Fitting a nanobody to a Microviridae DNA binding protein

The site on this DNA binding protein, from an unclassified member of the Microviridae, posed a mixed chemical problem. Aromatic and aliphatic side chains on its strands lay beside a helix and loops bearing both acidic and basic groups. A binder had to cover the greasy surface without stranding those charges away from water. The binder here was a 118-residue nanobody, numbered sequentially along its chain rather than by an antibody scheme. Nothing was measured: all structures and binding effects are computational predictions.

Target sequence: MILKVFTVYDSKVEAFLPPFFMKSKGEAVRGFTEVCNDSKSNFFKYPEDYTLFEVGSFDDATGKFDLHKTLVSIGLGVEFKKVADAKA

Starting nanobody: QVKLEESGGGLVQAGGSLRLSCAASGRTSSIYAIGWFRQTPGKERELVAAIQWSVGRTHYADSVKGRFTISRDNAKSTVYLQMNSLKPEDTAVYYCAARRLFDGRVYWGPGTQVTVSS

Here is the predicted structure of the unmutated complex.
């Protein structure tokens, strides 16, 4: 099965978080979006510091990665945060 | 915030079967993996089975491999543990646990008792 590989860059630490695998980009975006809108997460508190990237793919039948030549930016945390955060 | 709730536990004779359910609610779009753990009094919780949410890859403890099956229902945000050929040694409280992306916490259900009589 071909899995897609993703990571998040933390610009304040100047490092990437451990990579993670999903069947699709849509699932990765949904998961990242949900965390960006979770008031207890650092992604919610500092959304300008975190950028979601697609790294490439992994074939779990062969163990082979097929990496993008350069990381493909999907978006910055601020792009996924809801515009109005209710305090009620 | 992920809430987990187990069901399906109970008393069963050795050789019998039970099916446990773990219903997830709340922030379920960021769930990365769900697992079943079990604990007997005075011992640490041990991993029984786990499933990766998106990928569907499974893992089993050696003691249950071939007897237990973990599966998921994406539409219901529910994970199942089918337990066949139950032994008295399988008697424990069974806990569902989840990990979310980018969250170091493990979210636990309250647990369900499984008792296997000889």
């Amino acid at each position: 099965m071909i899995l897609k590989v993703f990571t998040v860059y933390d610009s304040k630490v100047e490092a990437f978080l451990p990579p993670f695998f999903m069947k699709s980009k849509g699932e990765a975006v949904r998961g990242f979006t949900e965390v960006c809108n979770d008031s207890k997460s650092n992604f919610f508190k500092y959304p300008e510091d975190y950028t979601l990237f697609e790294v490439g793919s992994f074939d779990d039948a062969t163990g082979k990665f097929d990496l993008h030549k350069t990381l493909v930016s999907i978006g910055l945390g601020v792009e996924f945060k809801k515009v109005a955060d209710a305090k009620a | 915030q992920v809430k987990l709730e187990e069901s399906g536990g109970g008393l069963v004779q050795a050789g019998g079967s039970l099916r446990l359910s773990c219903a997830a609610s709340g922030r379920t779009s960021s769930i990365y993996a769900i697992g079943w753990f079990r604990q007997t009094p005075g011992k640490e919780r041990e991993l029984v089975a786990a499933i990766q949410w998106s990928v569907g890859r499974t893992h089993y403890a050696d003691s249950v491999k071939g007897r237990f099956t973990i599966s998921r229902d994406n539409a219901k945000s529910t994970v199942y543990l089918q337990m066949n050929s139950l032994k008295p040694e399988d008697t424990a409280v069974y806990y569902c646990a989840a990990r979310r992306l980018f969250d170091g916490r493990v979210y636990w259900g309250p647990g369900t008792q499984v008792t296997v009589s000889s």

In the starting model, the nanobody's CDR1 lay along the target helix around E34, CDR2 met the strand residues L3, F21 and M22, and CDR3 reached the hydrophobic surface around F20. Each variant was built on, and compared with, the best design so far, called the template.

The first variant was R27S, in CDR1. The arginine lay against target E34 and D38, forming a salt bridge with D38 and a hydrogen bond to the backbone of N37. In this binder, the substitution was predicted to leave binding about the same, and it was not kept. Serine touched only E34, and binder S29 lost a hydrogen bond to that glutamate. The arginine's polar contacts were apparently worth little, as is common where water competes for them.

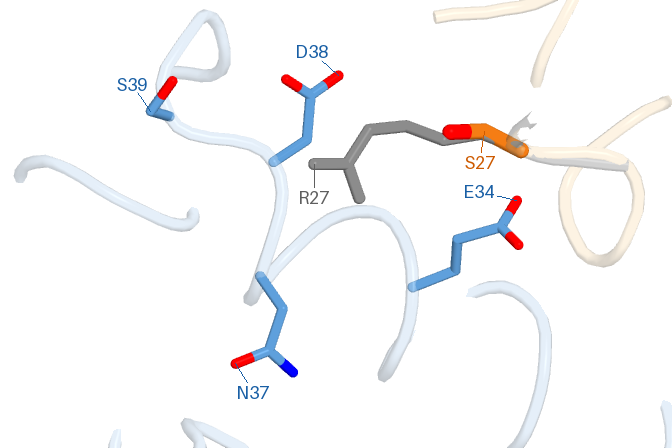
R27S near target E34, N37 and D38, with the old side chain gray, the new one orange and target residues blue. The close-ups each come from a single predicted structure, whose polar contacts are dashed; only those that persist from model to model count as bonds in the text.

L101I changed a CDR3 leucine that rested on target F20 and M22. Grafting it onto the template loosened the predicted grip drastically, and the model could no longer place the binder reliably. Isoleucine is as large and greasy as leucine but branches next to the backbone, so shape probably mattered here.

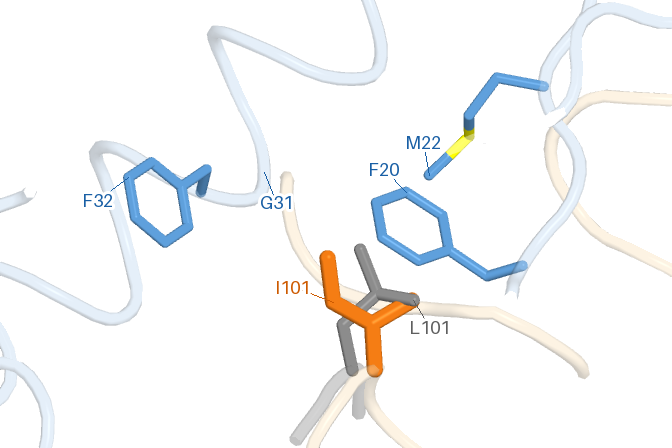
L101I with target F20, M22, G31 and F32.

S30G removed a CDR1 side chain that touched target G31 and E34; the serine hydrogen bonded to E34 through both its hydroxyl and its backbone. The variant's effect on predicted binding was a severe reduction, with no dependable bound arrangement. Glycine lacks the hydroxyl and makes the backbone more flexible, and either could have unsettled the loop.

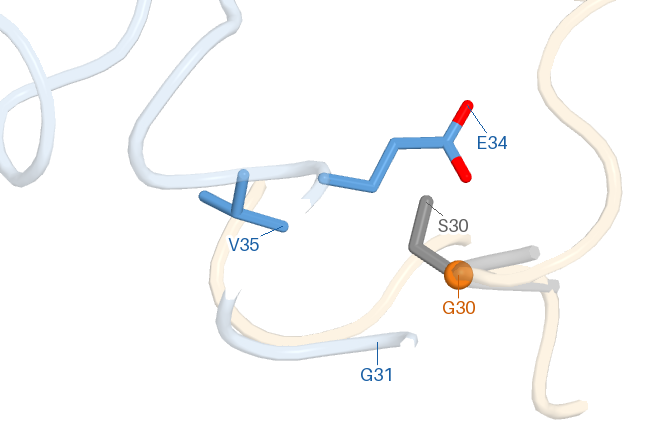
S30G with target G31, E34 and V35.

R105K altered a CDR3 arginine that sat near the like charge of target K40. Judged against the template, the modelled hold was neither firmer nor looser, so arginine stayed. The lysine made no lasting contact and kept the positive charge, suggesting a peripheral position with little preference between the two.

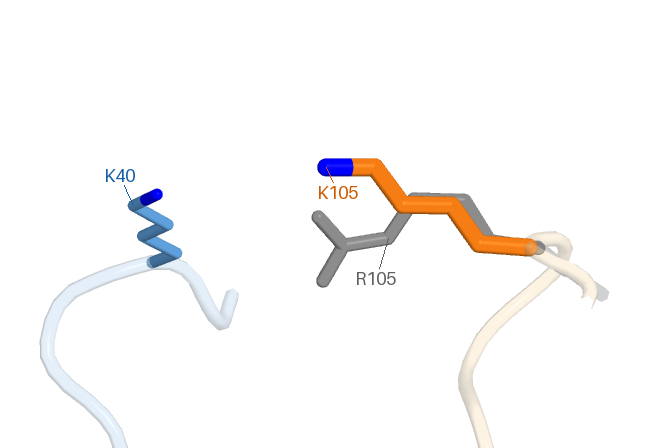
R105K with target K40.

The next variant combined S54R and F102L. In CDR2, S54 touched target M22 and hydrogen bonded to E27 and the backbone of K23; in CDR3, F102 nestled among target V8, L17, F20, V35 and F43. Predicted binding came out essentially unchanged, and the pair was set aside. R54 lay against M22 and E27 without the serine's hydrogen bonds, while L102 traded L17 for F32. Binder R105 gained a salt bridge to D38 as R27 and R57 lost theirs, so gains and losses may have cancelled.

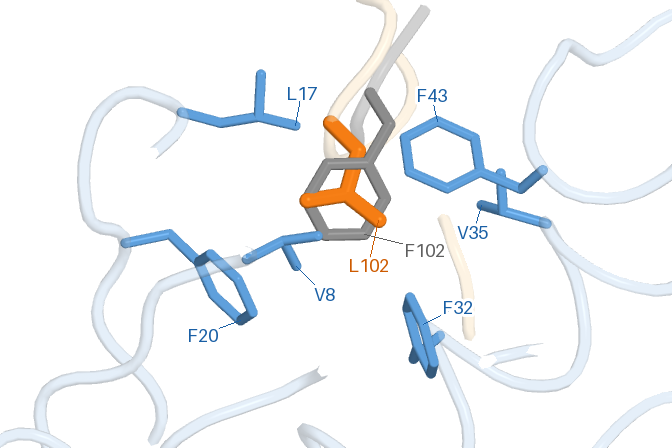
F102L, from the variant also carrying S54R, with target V8, L17, F20, F32, V35 and F43.

F102L was then made alone, replacing the same ring in its hydrophobic pocket. It boosted predicted binding and became the template. Leucine again gave up L17 and reached target F32. Binder Y32 gained a hydrogen bond to the backbone of F21 and R100 settled against V35, although R27 lost its bridge to D38. The smaller side chain may have let the loops seat better. The comparison also implied that S54R had offset this benefit.

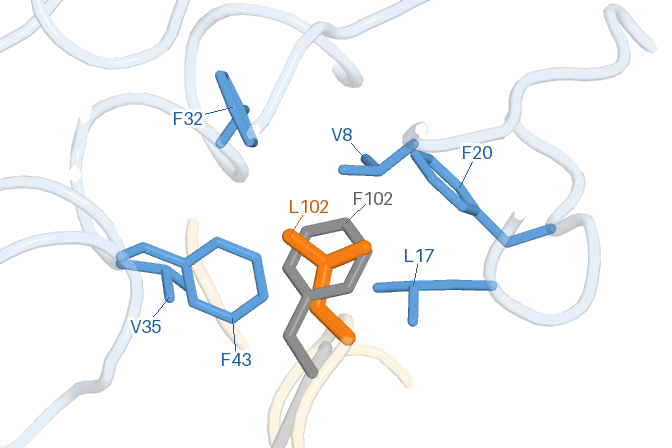
F102L with target V8, L17, F20, F32, V35 and F43.

S30Y replaced a serine that now held target E34 only through its backbone. On this template, the substitution greatly weakened the predicted grip and left the binder's position uncertain. A ring probably had no room so close to the helix. Together with the glycine result, this suggested a need for a side chain that is small but still restrains the loop.

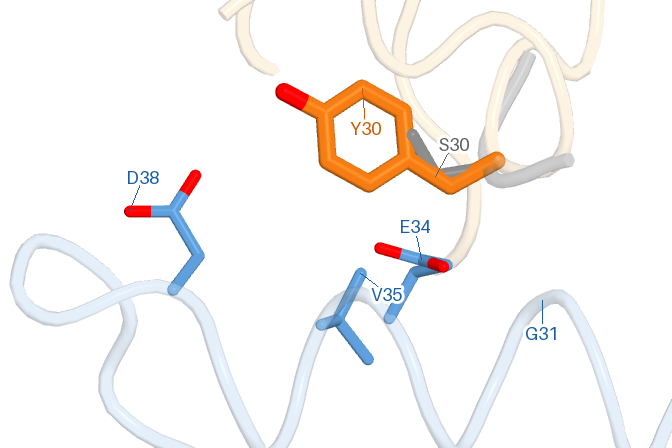
S30Y with target G31, E34, V35 and D38.

S54T added a methyl group to the serine that touched target M22 and bonded to K23 and E27. Its effect was to reduce predicted binding, and serine was retained. Threonine touched M22 and E27 and bonded to K23 through its own backbone, but the hydrogen bond to E27 vanished, and binder V55 slipped off F21 and M22. As with arginine here, extra bulk seemed to disturb the polar contacts that serine made.

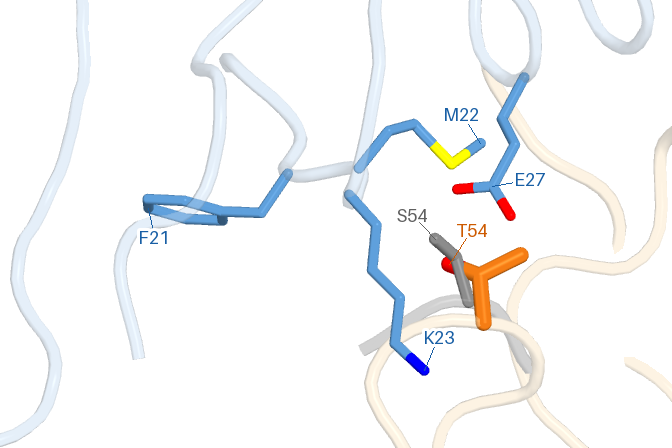
S54T with target F21, M22, K23 and E27.

L101Y put an aromatic ring in place of the leucine, which by now contacted target G31 as well as F20 and M22. Against the template, the computed hold was far looser, and no trustworthy complex emerged. Tyrosine was probably too large for this space between strand and helix, another sign of a close fit around leucine.

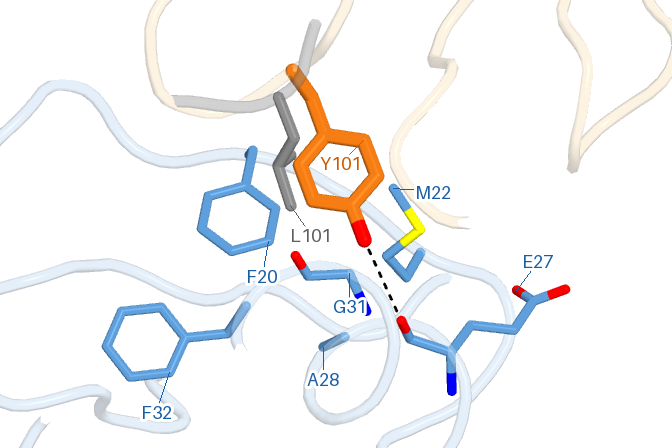
L101Y with target F20, M22, E27, G31 and F32.

R27S was next paired with S29N. R27 touched target E34 and N37, bonded to the N37 backbone and lay near the positive charge of K82; S29 touched R30 and E34 and bonded to E34 through backbone and side chain. Predicted binding improved, and both substitutions were carried forward. S27 touched only E34, while N29 preserved the serine's contacts. Relief of repulsion from K82, or a better reach by the amide, could have helped. R27S had been neutral on an earlier template, but that did not establish which substitution mattered here.

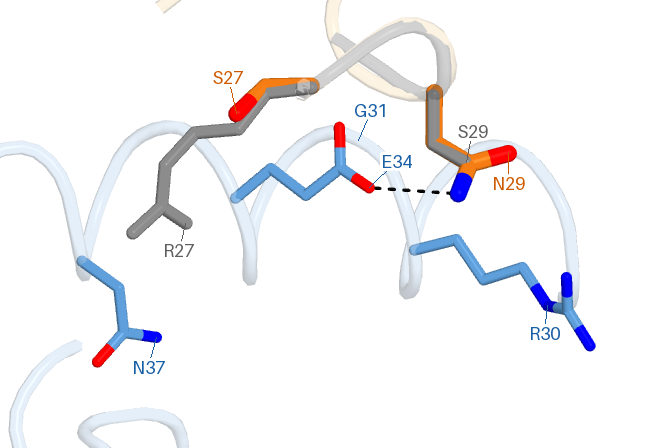
S29N and R27S with target R30, G31, E34 and N37.

N29W and L102I together replaced the asparagine bonded to target E34 and the leucine enclosed by V8, F20, F32, V35 and F43. In this binder, the pair sharply reduced predicted binding, and the docking became unreliable. Tryptophan could not easily mimic the compact amide, and isoleucine may have fitted the pocket poorly, but their effects could not be separated.

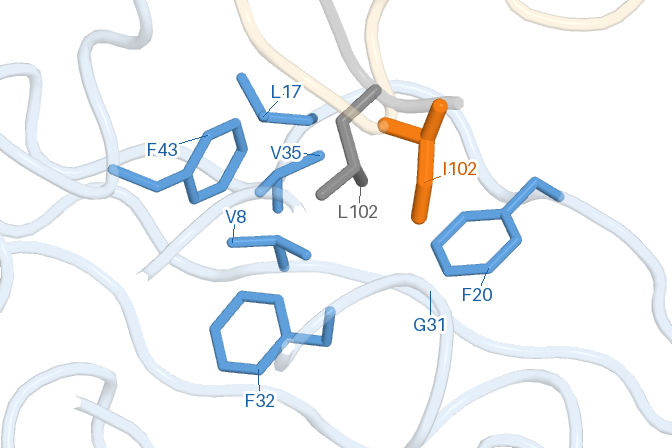
L102I, from the variant also carrying N29W, with target V8, F20, F32, V35 and F43.

N29F and L102W changed the same two residues, at E34 and in the pocket. Grafting them onto the template loosened the modelled grip by a wide margin. F29 lost hold of the target, while W102 kept the leucine's neighbors and added M22, A28, G31 and L52. Binder S30 lost its backbone bond to E34, and Y32 left F20. The indole may have filled the pocket at the expense of CDR1, or the missing amide may have been responsible; more contact at one position did not make a better interface.

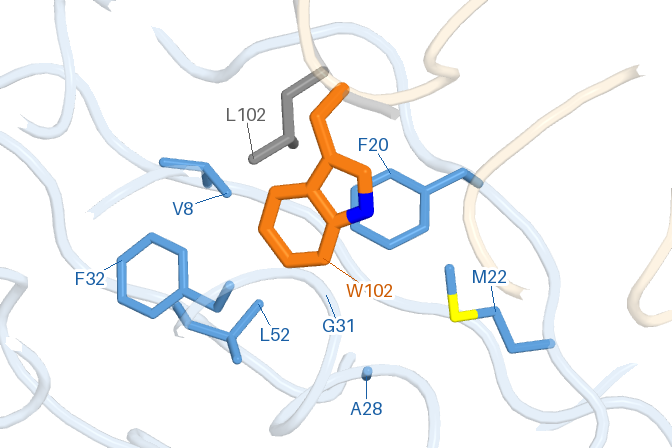
L102W, from the variant also carrying N29F, with target V8, F20, M22, F32 and L52.

T28I and R57Y came next. In CDR1, T28 only grazed target E34, and in CDR2, R57 no longer had a regular partner. Their joint effect was to improve predicted binding, giving a new template. I28 made a backbone hydrogen bond to E34. Y57 lay against target M1, L3 and D60 and hydrogen bonded to D60, while binder V55 gained contact with M22. Tyrosine's ring and hydroxyl plausibly suited this greasy edge beside an acid, though neither substitution was tested alone.

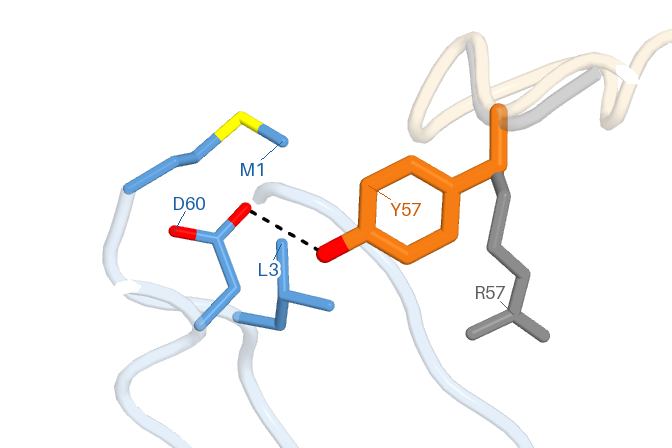
R57Y, from the variant also carrying T28I, with target M1, L3 and D60.

G104S added a side chain to a CDR3 glycine that stayed clear of the target. Compared with the template, the predicted hold was looser, so glycine remained. The serine found no partner either, but binder R100 and L102 both lost contact with V35, even as S30 and Y32 gained contacts. Glycine may have allowed a turn that positioned CDR3.

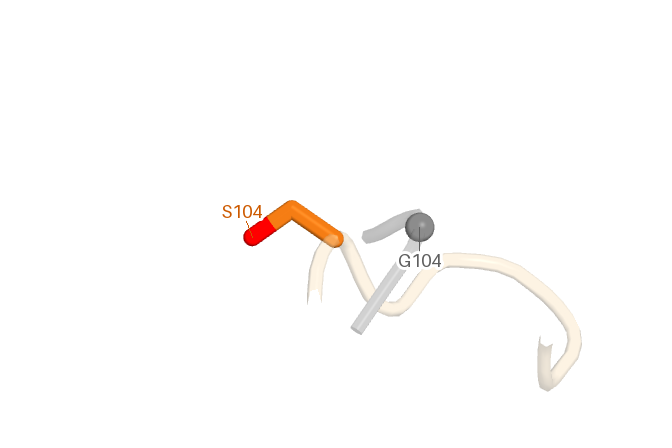
G104S, with no target residue close enough to be drawn.

Y32D was combined with L101V. Binder Y32, in CDR1, rested on target F20 and bonded to the backbone of F21, while L101 touched F20, M22 and G31. Predicted binding fell steeply. D32 made no persistent contact, V101 merely brushed M22 and V35, and binder V55 lost F21. Both substitutions withdrew cover from F20, a likely cause, though their shares were unknown.

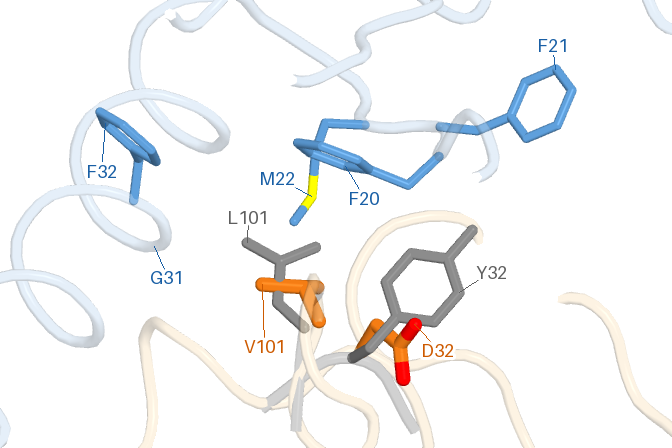
L101V and Y32D with target F20, F21, M22, G31 and F32.

Q52M and V55Y were both in CDR2, where Q52 had no stable contact and V55 touched target L3, F21 and M22. In this binder, the pair strengthened predicted binding and was adopted. M52 still did not engage the target, Y55 touched L3 and F21, and Y57 lost L3. The contacts did not explain the gain; a larger hydrophobic face at 55 or an indirect effect of methionine on the loop were both possible.

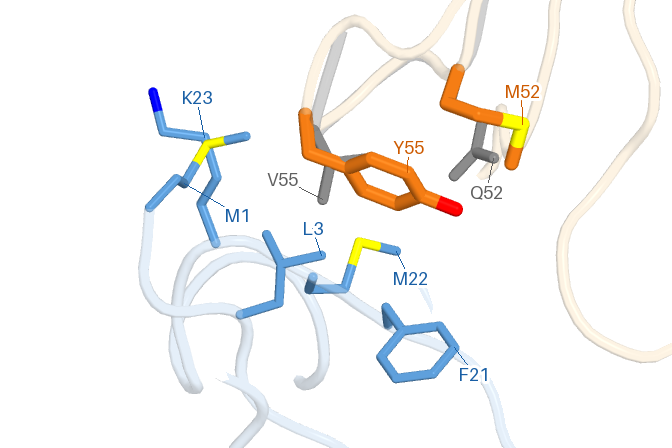
V55Y and Q52M with target M1, L3, F21, M22 and K23.

Y55L then replaced the ring lying on target L3 and F21. This left the predicted grip about the same, and tyrosine stayed. Leucine kept those contacts and added M22 and K23, while binder Y57 regained L3 and S54 lost M22. The position seemed to accept a sizeable hydrophobic side chain whether or not it was aromatic.

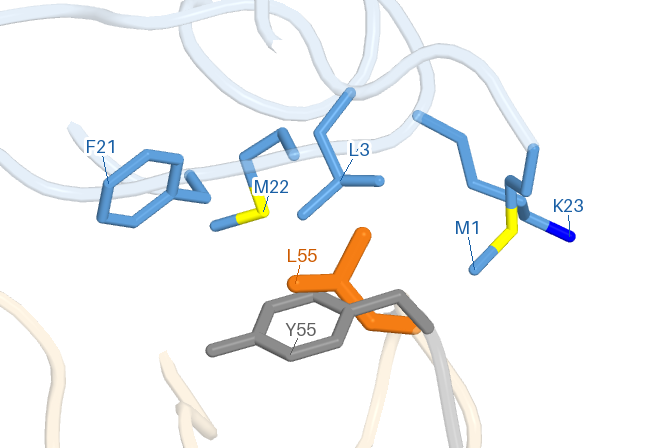
Y55L with target M1, L3, F21, M22 and K23.

The best design overall carried R27S, T28I, S29N, Q52M, V55Y, R57Y and F102L. It was predicted to bind far better than the starting nanobody, with a confidently modelled interface.

Final nanobody: QVKLEESGGGLVQAGGSLRLSCAASGSINSIYAIGWFRQTPGKERELVAAIMWSYGYTHYADSVKGRFTISRDNAKSTVYLQMNSLKPEDTAVYYCAARRLLDGRVYWGPGTQVTVSS

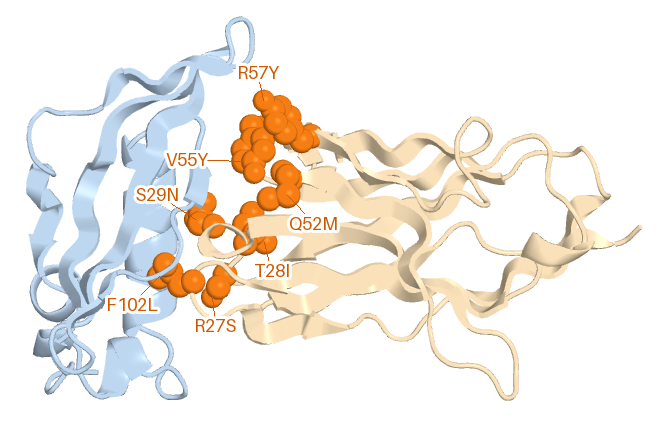
The whole final complex, with the target pale blue, the binder pale orange and side chains that differ from the start as orange spheres.

For this target, the predictions favored a closely fitted hydrophobic center: binder L101 against target F20, M22 and G31, L102 in the pocket of V8, F20, F32, V35 and F43, and Y32 covering F20 while bonding to the F21 backbone. Around it they favored compact polar residues, with N29 and S30 holding E34, and S54 bonding to E27 and the K23 backbone. Tyrosine or leucine at 55 suited L3 and F21, and tyrosine at 57 paired with D60. R100 and R105 formed salt bridges with D38 in the final model, whereas arginine at 27 was dispensable.

The predictions argued against any of the tested replacements for L101, glycine or a ring at 30, extra bulk at 54, and serine in place of G104. Aromatics at 29, isoleucine or tryptophan at 102 and aspartate at 32 were also suspect, although each was seen only alongside another substitution.